# Designing a minibinder for UPF0237 protein RUM_06200

The target is UPF0237 protein RUM_06200.

Target sequence: MRAVVTVIGKDNVGILHQVSGICAEYRANVIEVTQSVLQDLFAMIMLVDISAMTTDFAVLSDRMNQLGEELGLSIHTMHEDIFNSMHRI

Starting binder sequence: ENVFDVESILSMKNPSSIAIKLVKLFELSPKDFKKALRKILRRLMKSSDAGKKLNILLAALYYYGRESGHPKEIFKLFLAALKEVIEENQ

Computed backbone of the complex, before any changes:
């Protein structure tokens, strides 16, 4: 059971560290990270295993959104079930 | 153009369908993928909740792009297209 965390916004220091720190706090295991910068525009994608999480998905999702608000970034988390159910069409 | 339903994009009712079509287009022509993506982004950027919709689109493109074997290039083209649209609109 996995989720996709996405970050979009103006580049600043320590984004990866802070996002992965939240994952570690909830025992969400980071499987894959892809990030890129184009001038001052930053984007990052993180694939996370949430099978062993100590909390509900909604708690992780809300915490990531809150981090985005603190950093001035758009951070959102999507459960893979949204994609798997649509993919089976 | 008519391949992508802008109302579906704006409502985010079917982000997987949009992403699957975009990934298939990338496999045929990365240039045409970027063109289609810019059109979609221009419409999303006019939406009041553009930020969340951008993240949903990116997540879907990544999820299906992993199966294509080119997730990093799709990701870089997304970022390039987004920057171009930002610079166009205001």

Nothing here rests on a binding experiment: every structure and every effect is a computed prediction.

## Helix 4 and the target's sheet

In the binder's helix 4, L58 rests on target T6, I8 and I45, while R66 forms a salt bridge with target E32, close to the like-charged R2. What does L58E+R66N do?

Predicted affinity decreases, so the starting sequence remains the working design. E58 keeps the same neighbors, but N66 hardly reaches E32. A charge on a largely nonpolar patch and the loss of the salt bridge could each contribute.

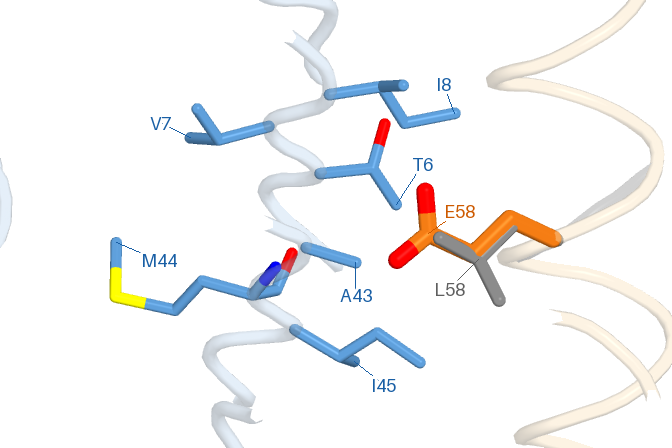
L58E beside target T6, I8 and I45, with the old side chain gray, the new one orange and target residues blue. Here and below, any dashes link polar atoms that lie close in one sampled model; the text follows the consensus of the predictions, so the two can differ.

Binder A59 sits against target V4 and M78, and I86, in helix 5, touches target L41. How does A59N+I86L fare?

This variant is a far poorer predicted binder. L86 still meets L41, and N59 hydrogen-bonds to the backbone of V4, but binder A60 loses target F83 and binder Y63 loses its hydrogen bond to target E80. The larger, polar asparagine may crowd the site, though the two swaps cannot be separated.

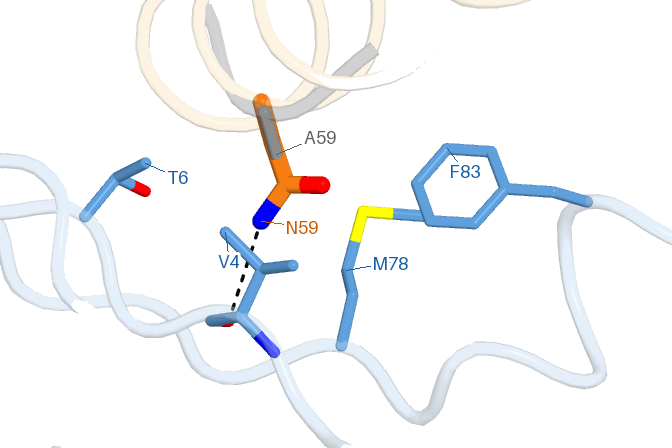
A59N among target V4, T6, M78 and F83.

What if A59G alone removes the methyl group that touches target V4 and M78?

Predicted binding is about the same, and alanine stays. G59 only grazes target V4, T6, M78 and F83, which suggests that the methyl contributes little.

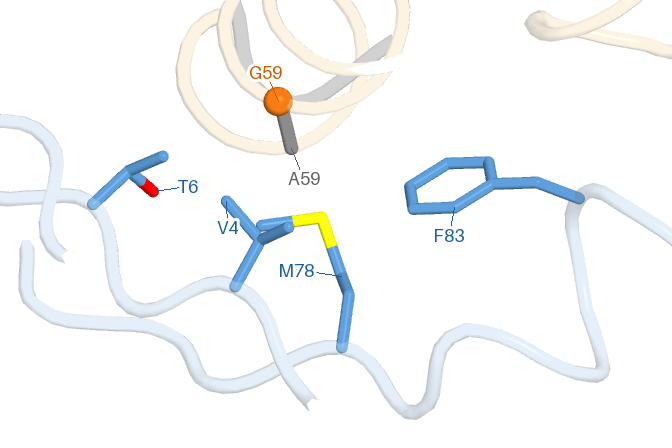
A59G with target V4, T6, M78 and F83.

## Helix 5 and the strand around S36

Binder L79 lies along target S36, V37, L38 and L41. What follows from L79D?

Predicted binding is much weaker. D79 trades that packing for a hydrogen bond to S36, and nearby binder K83 loses its hydrogen bond to target Q39 and its salt bridge with D40. A short, charged side chain probably suits this greasy surface badly.

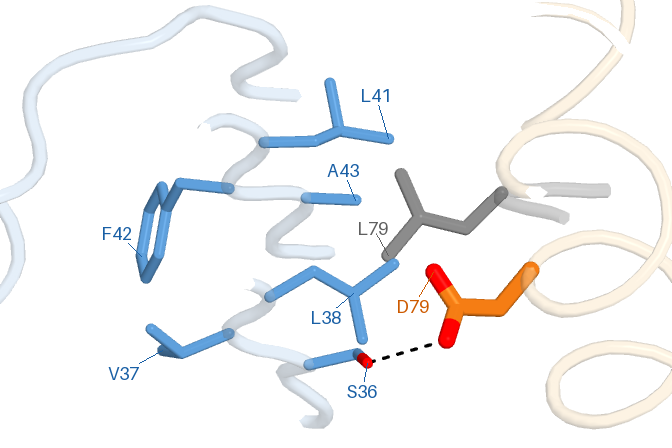
L79D next to target S36, V37, L38 and L41.

Binder L58 covers target T6, I8 and I45, and L79 covers S36, V37, L38 and L41. How does L58H+L79Y compare with the working design?

It is far inferior by the score. H58 loses T6, Y79 reaches only S36 and A43, and binder F75 slips off target Q35 and S36. Either ring, each carrying a polar group, may fit poorly where leucine sat.

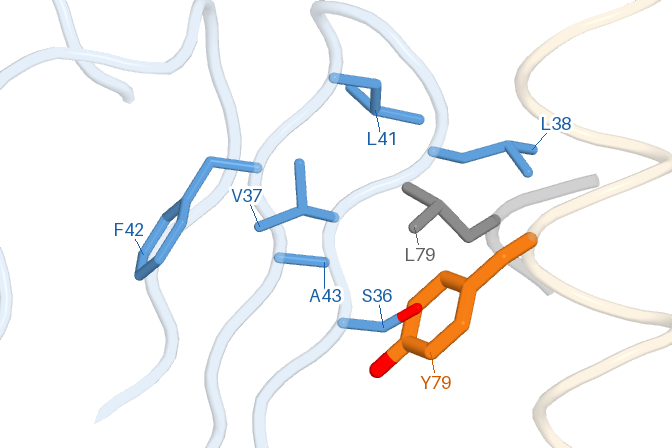
L79Y with target S36, L38, L41 and A43.

## Around S74 and H76

Binder N55, in helix 4, hydrogen-bonds to both the side chains and the backbone of target T6 and S74, and also touches I8 and H76. What is the effect of N55L?

The swap is predicted to diminish binding. Leucine keeps those neighbors and adds target I75, but its side chain cannot hydrogen-bond, and the backbone bond from binder G51 to S74 goes too. Nonpolar contact apparently cannot replace the amide's bonds.

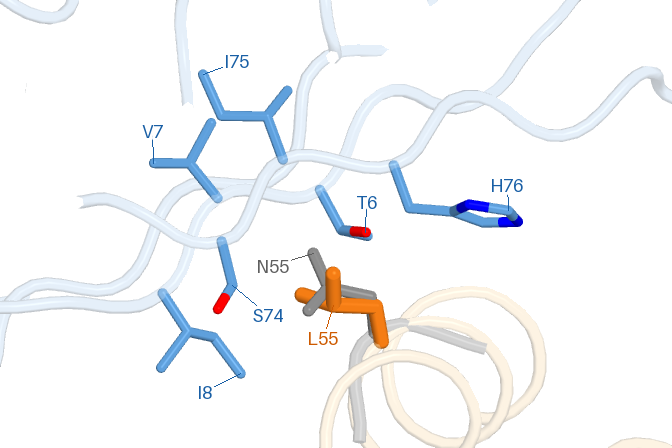
N55L among target T6, I8, S74, I75 and H76.

Binder K52 leans on target H76. Does reversing its charge with K52E matter?

Predicted affinity hardly moves, and lysine is retained. E52 leans on H76 too, so this contact seems indifferent to the sign of the charge.

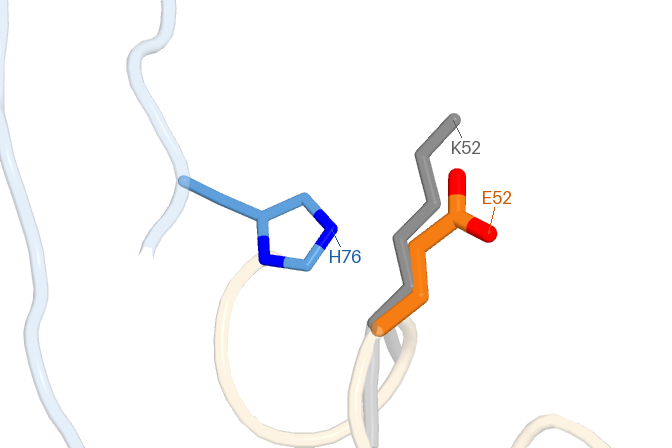
K52E beside target H76.

## The surface around L38 and L41

What happens when L79G removes the binder side chain lying along target S36, V37, L38 and L41?

Predicted affinity falls, though less than with aspartate. G79 only brushes L38 and L41, and binder K83 loses both target L38 and the salt bridge with D40. Leaving the patch bare seems costly, and putting a negative charge there more so.

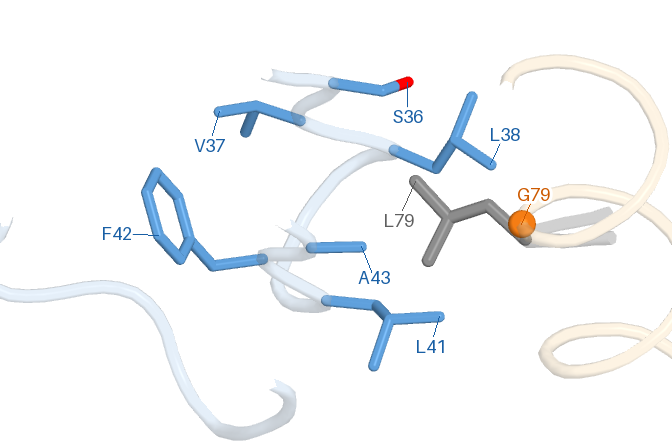
L79G near target S36, V37, L38 and L41.

And if L79F replaces the same leucine, with its hold on target S36, V37, L38 and L41?

The variant is level with the working design by the score, so leucine stays. F79 keeps those contacts and extends to target F42 and A43. A large nonpolar side chain appears sufficient, with no benefit from the extra reach.

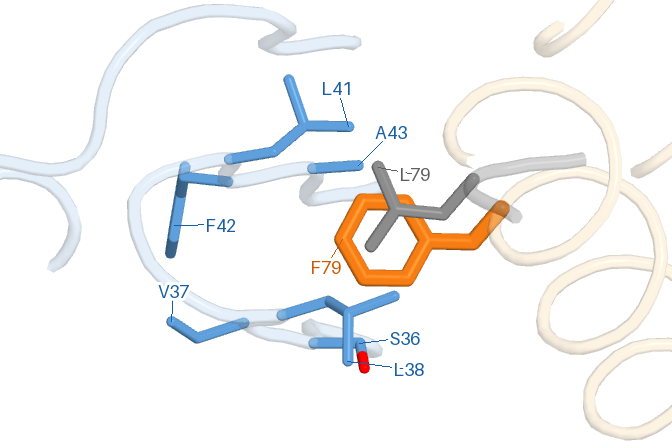
L79F against target S36, V37, L38, L41, F42 and A43.

## The T6 and S74 site

Binder N55 links target T6 and S74 through hydrogen bonds. How does N55K perform?

It is predicted to diminish binding sharply. K55 still hydrogen-bonds to S74, but loses T6 and the bonds to the target's backbone, and binder G51 lets go of S74. Lysine can donate hydrogen bonds but cannot accept them, and its length and charge probably fit badly here.

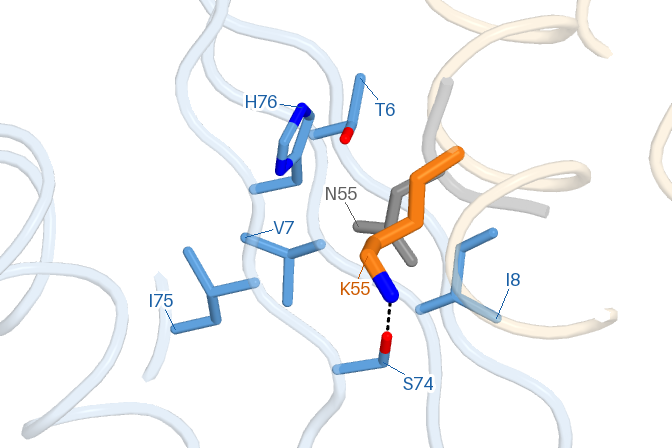
N55K with target T6, I8, S74, I75 and H76.

## The edges of the interface

Binder A80, in helix 5, makes only glancing contact with target L38. What comes of A80E?

Predicted binding is essentially unchanged, and the swap is not kept. The glutamate is just as marginal to L38, so its charge probably stays exposed to water.

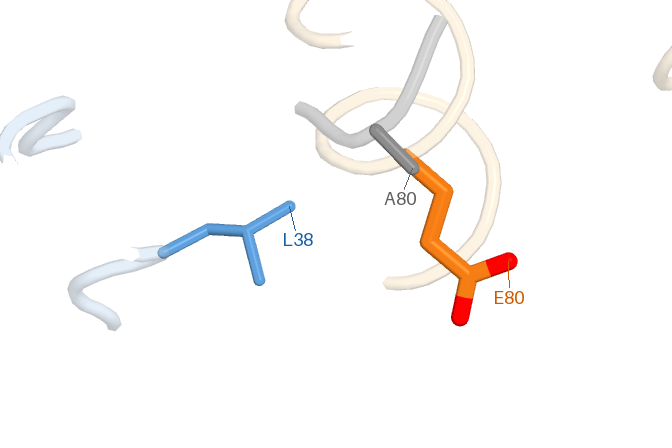
A80E near target L38.

Binder S17, in helix 2, has no lasting contact with the target. What does S17R do?

Predicted affinity increases, and this variant becomes the working design. R17 lies against M86 in the target's C-terminal helix. No salt bridge appears, so the gain plausibly comes from the long side chain covering the methionine.

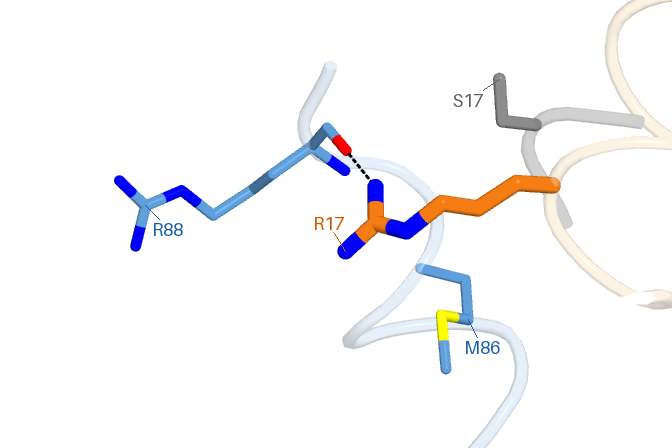
S17R with target M86 and R88.

Binder R17 now touches target M86, while N55 still hydrogen-bonds to target T6 and S74. How does R17K+N55V turn out?

Predicted binding is weaker, so R17 and N55 remain. K17 leaves M86 and just skims target I89, while V55 stays against T6 and S74 without hydrogen-bonding to them. Both swaps give something up, and either could account for the decline.

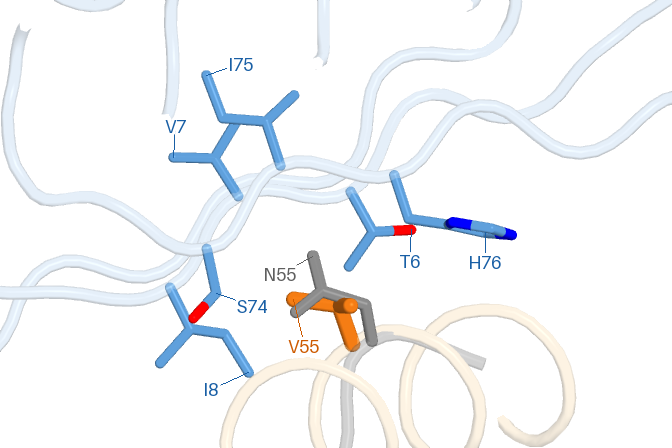
N55V among target T6, I8, S74 and H76.

## The region around F83 and M86

Binder S16 and I20, both in helix 2, touch target M86. What is the result of S16V+I20Y?

The variant is a better predicted binder, and both swaps join S17R in the working design. V16 contacts target F83 as well as M86, and Y20 settles against H87. Broader coverage of the target's helix is the likely reason, though neither swap can be credited alone.

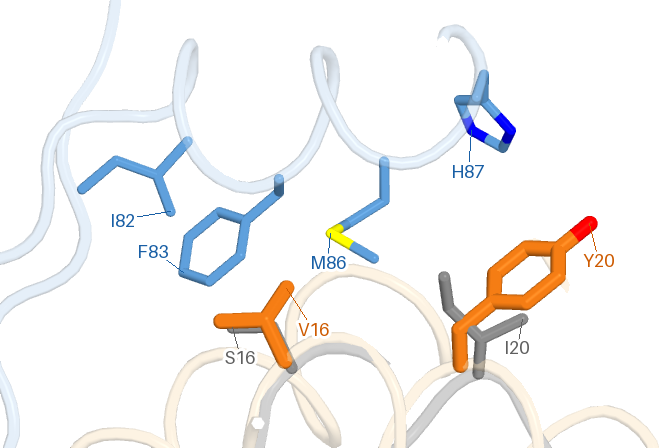
S16V+I20Y with target I82, F83, M86 and H87.

Binder A60, in helix 4, touches target F83. Does A60S make a difference?

Predicted affinity holds steady, and alanine is kept. S60 also touches F83, so there seems to be room for a small hydroxyl group.

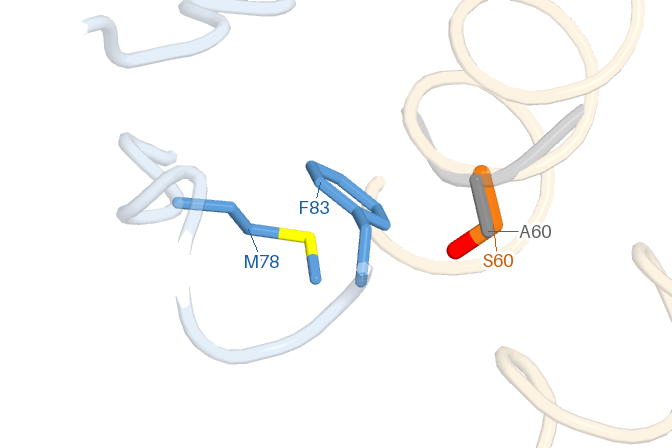
A60S beside target M78 and F83.

## Helices 4 and 2 across from the sheet

Binder N55 still bonds to target T6 and S74 and touches I8 and H76. What about N55P?

This is a poorer predicted binder. P55 retains I8 and H76 but makes none of the hydrogen bonds, and proline may also strain helix 4. As with leucine and lysine, losing asparagine's bonding pattern is the likely cost.

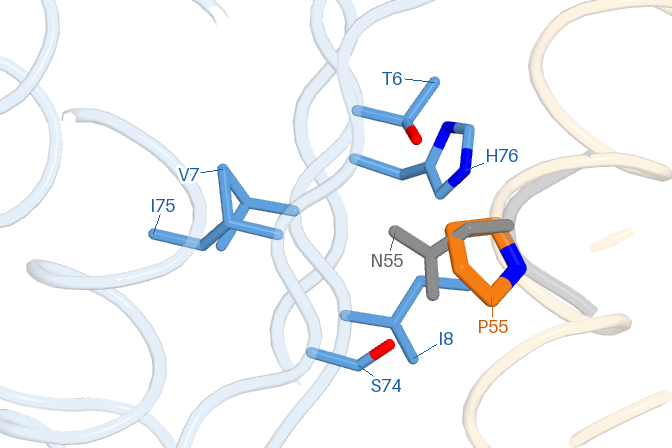
N55P with target T6, I8, S74 and H76.

Binder P15, in helix 2, has no persistent partner on the target. How does P15L compare?

The two designs are comparable by the score, so proline stays. L15 finds no partner either, and small shifts elsewhere, such as binder M12 meeting target M78, have no evident net effect.

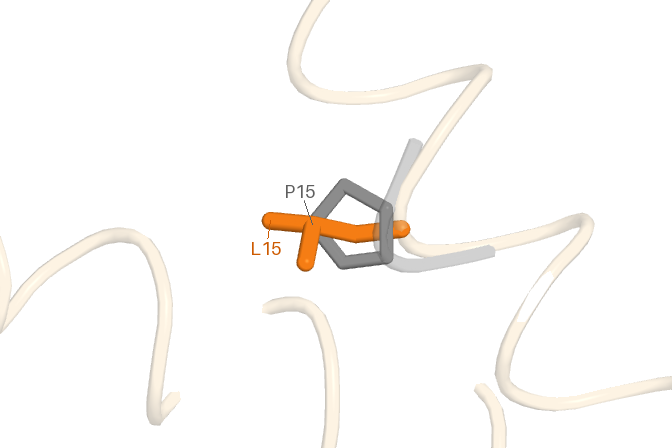
P15L, with no target residue close enough to be drawn.

In the present working design, binder A59 touches target V4 and F83. What does A59G do in this setting?

Predicted binding is again about the same, and A59 remains. Glycine makes only faint contacts, and binder N55 loses its bonds to the backbone of target T6 and S74 while keeping those to their side chains. The contacts do not explain why this carries no clear cost.

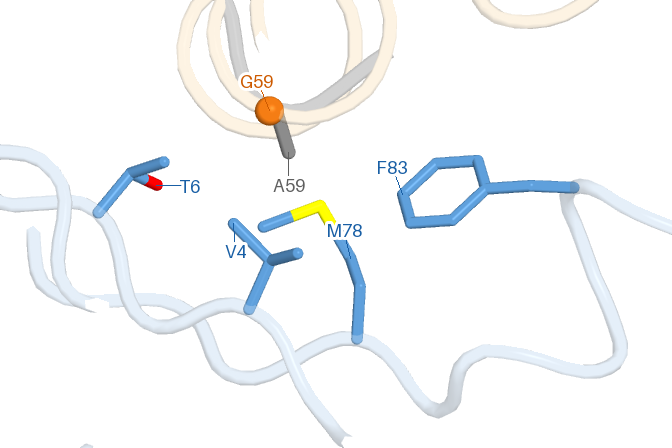
A59G near target V4, T6, M78 and F83.

## What this target wants from a binder

The best design overall carries S16V+S17R+I20Y. It is a far better predicted binder than the start, and its interface is modelled with confidence.

Final binder sequence: ENVFDVESILSMKNPVRIAYKLVKLFELSPKDFKKALRKILRRLMKSSDAGKKLNILLAALYYYGRESGHPKEIFKLFLAALKEVIEENQ

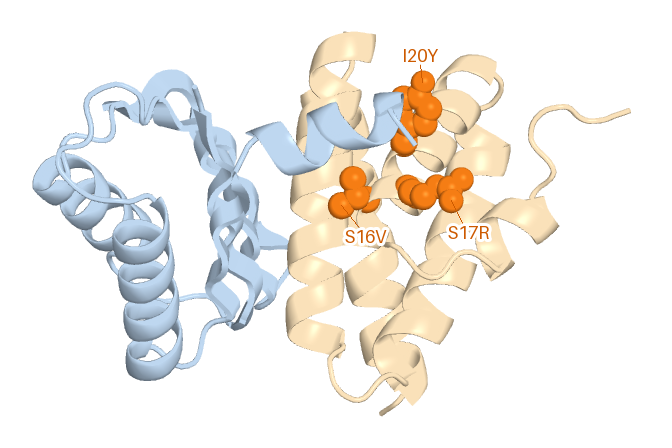
The final complex, with the target pale blue, the binder pale orange and the side chains that differ from the start as orange spheres.

On the target's sheet, the predictions favor asparagine at binder position 55, hydrogen-bonded to target T6 and S74. Leucine, proline and especially lysine are swaps to avoid. Binder position 79 needs a large nonpolar side chain, leucine or phenylalanine, over target L38 and L41, and does poorly with glycine and worse with aspartate.

Small residues suit binder positions 59 and 60. Binder L58 on target I8 and I45, and R66 paired with target E32, look worth keeping, although they were only changed alongside other swaps. Binder Y62, Y63, Y64, F75 and K83 also carry modelled contacts, but were never varied. Positions 15, 52 and 80 tolerate the swaps tried.

All the predicted gains come from the binder's helix 2. There the predictions favor R17 against target M86, together with the pair V16 and Y20 covering target F83, M86 and H87.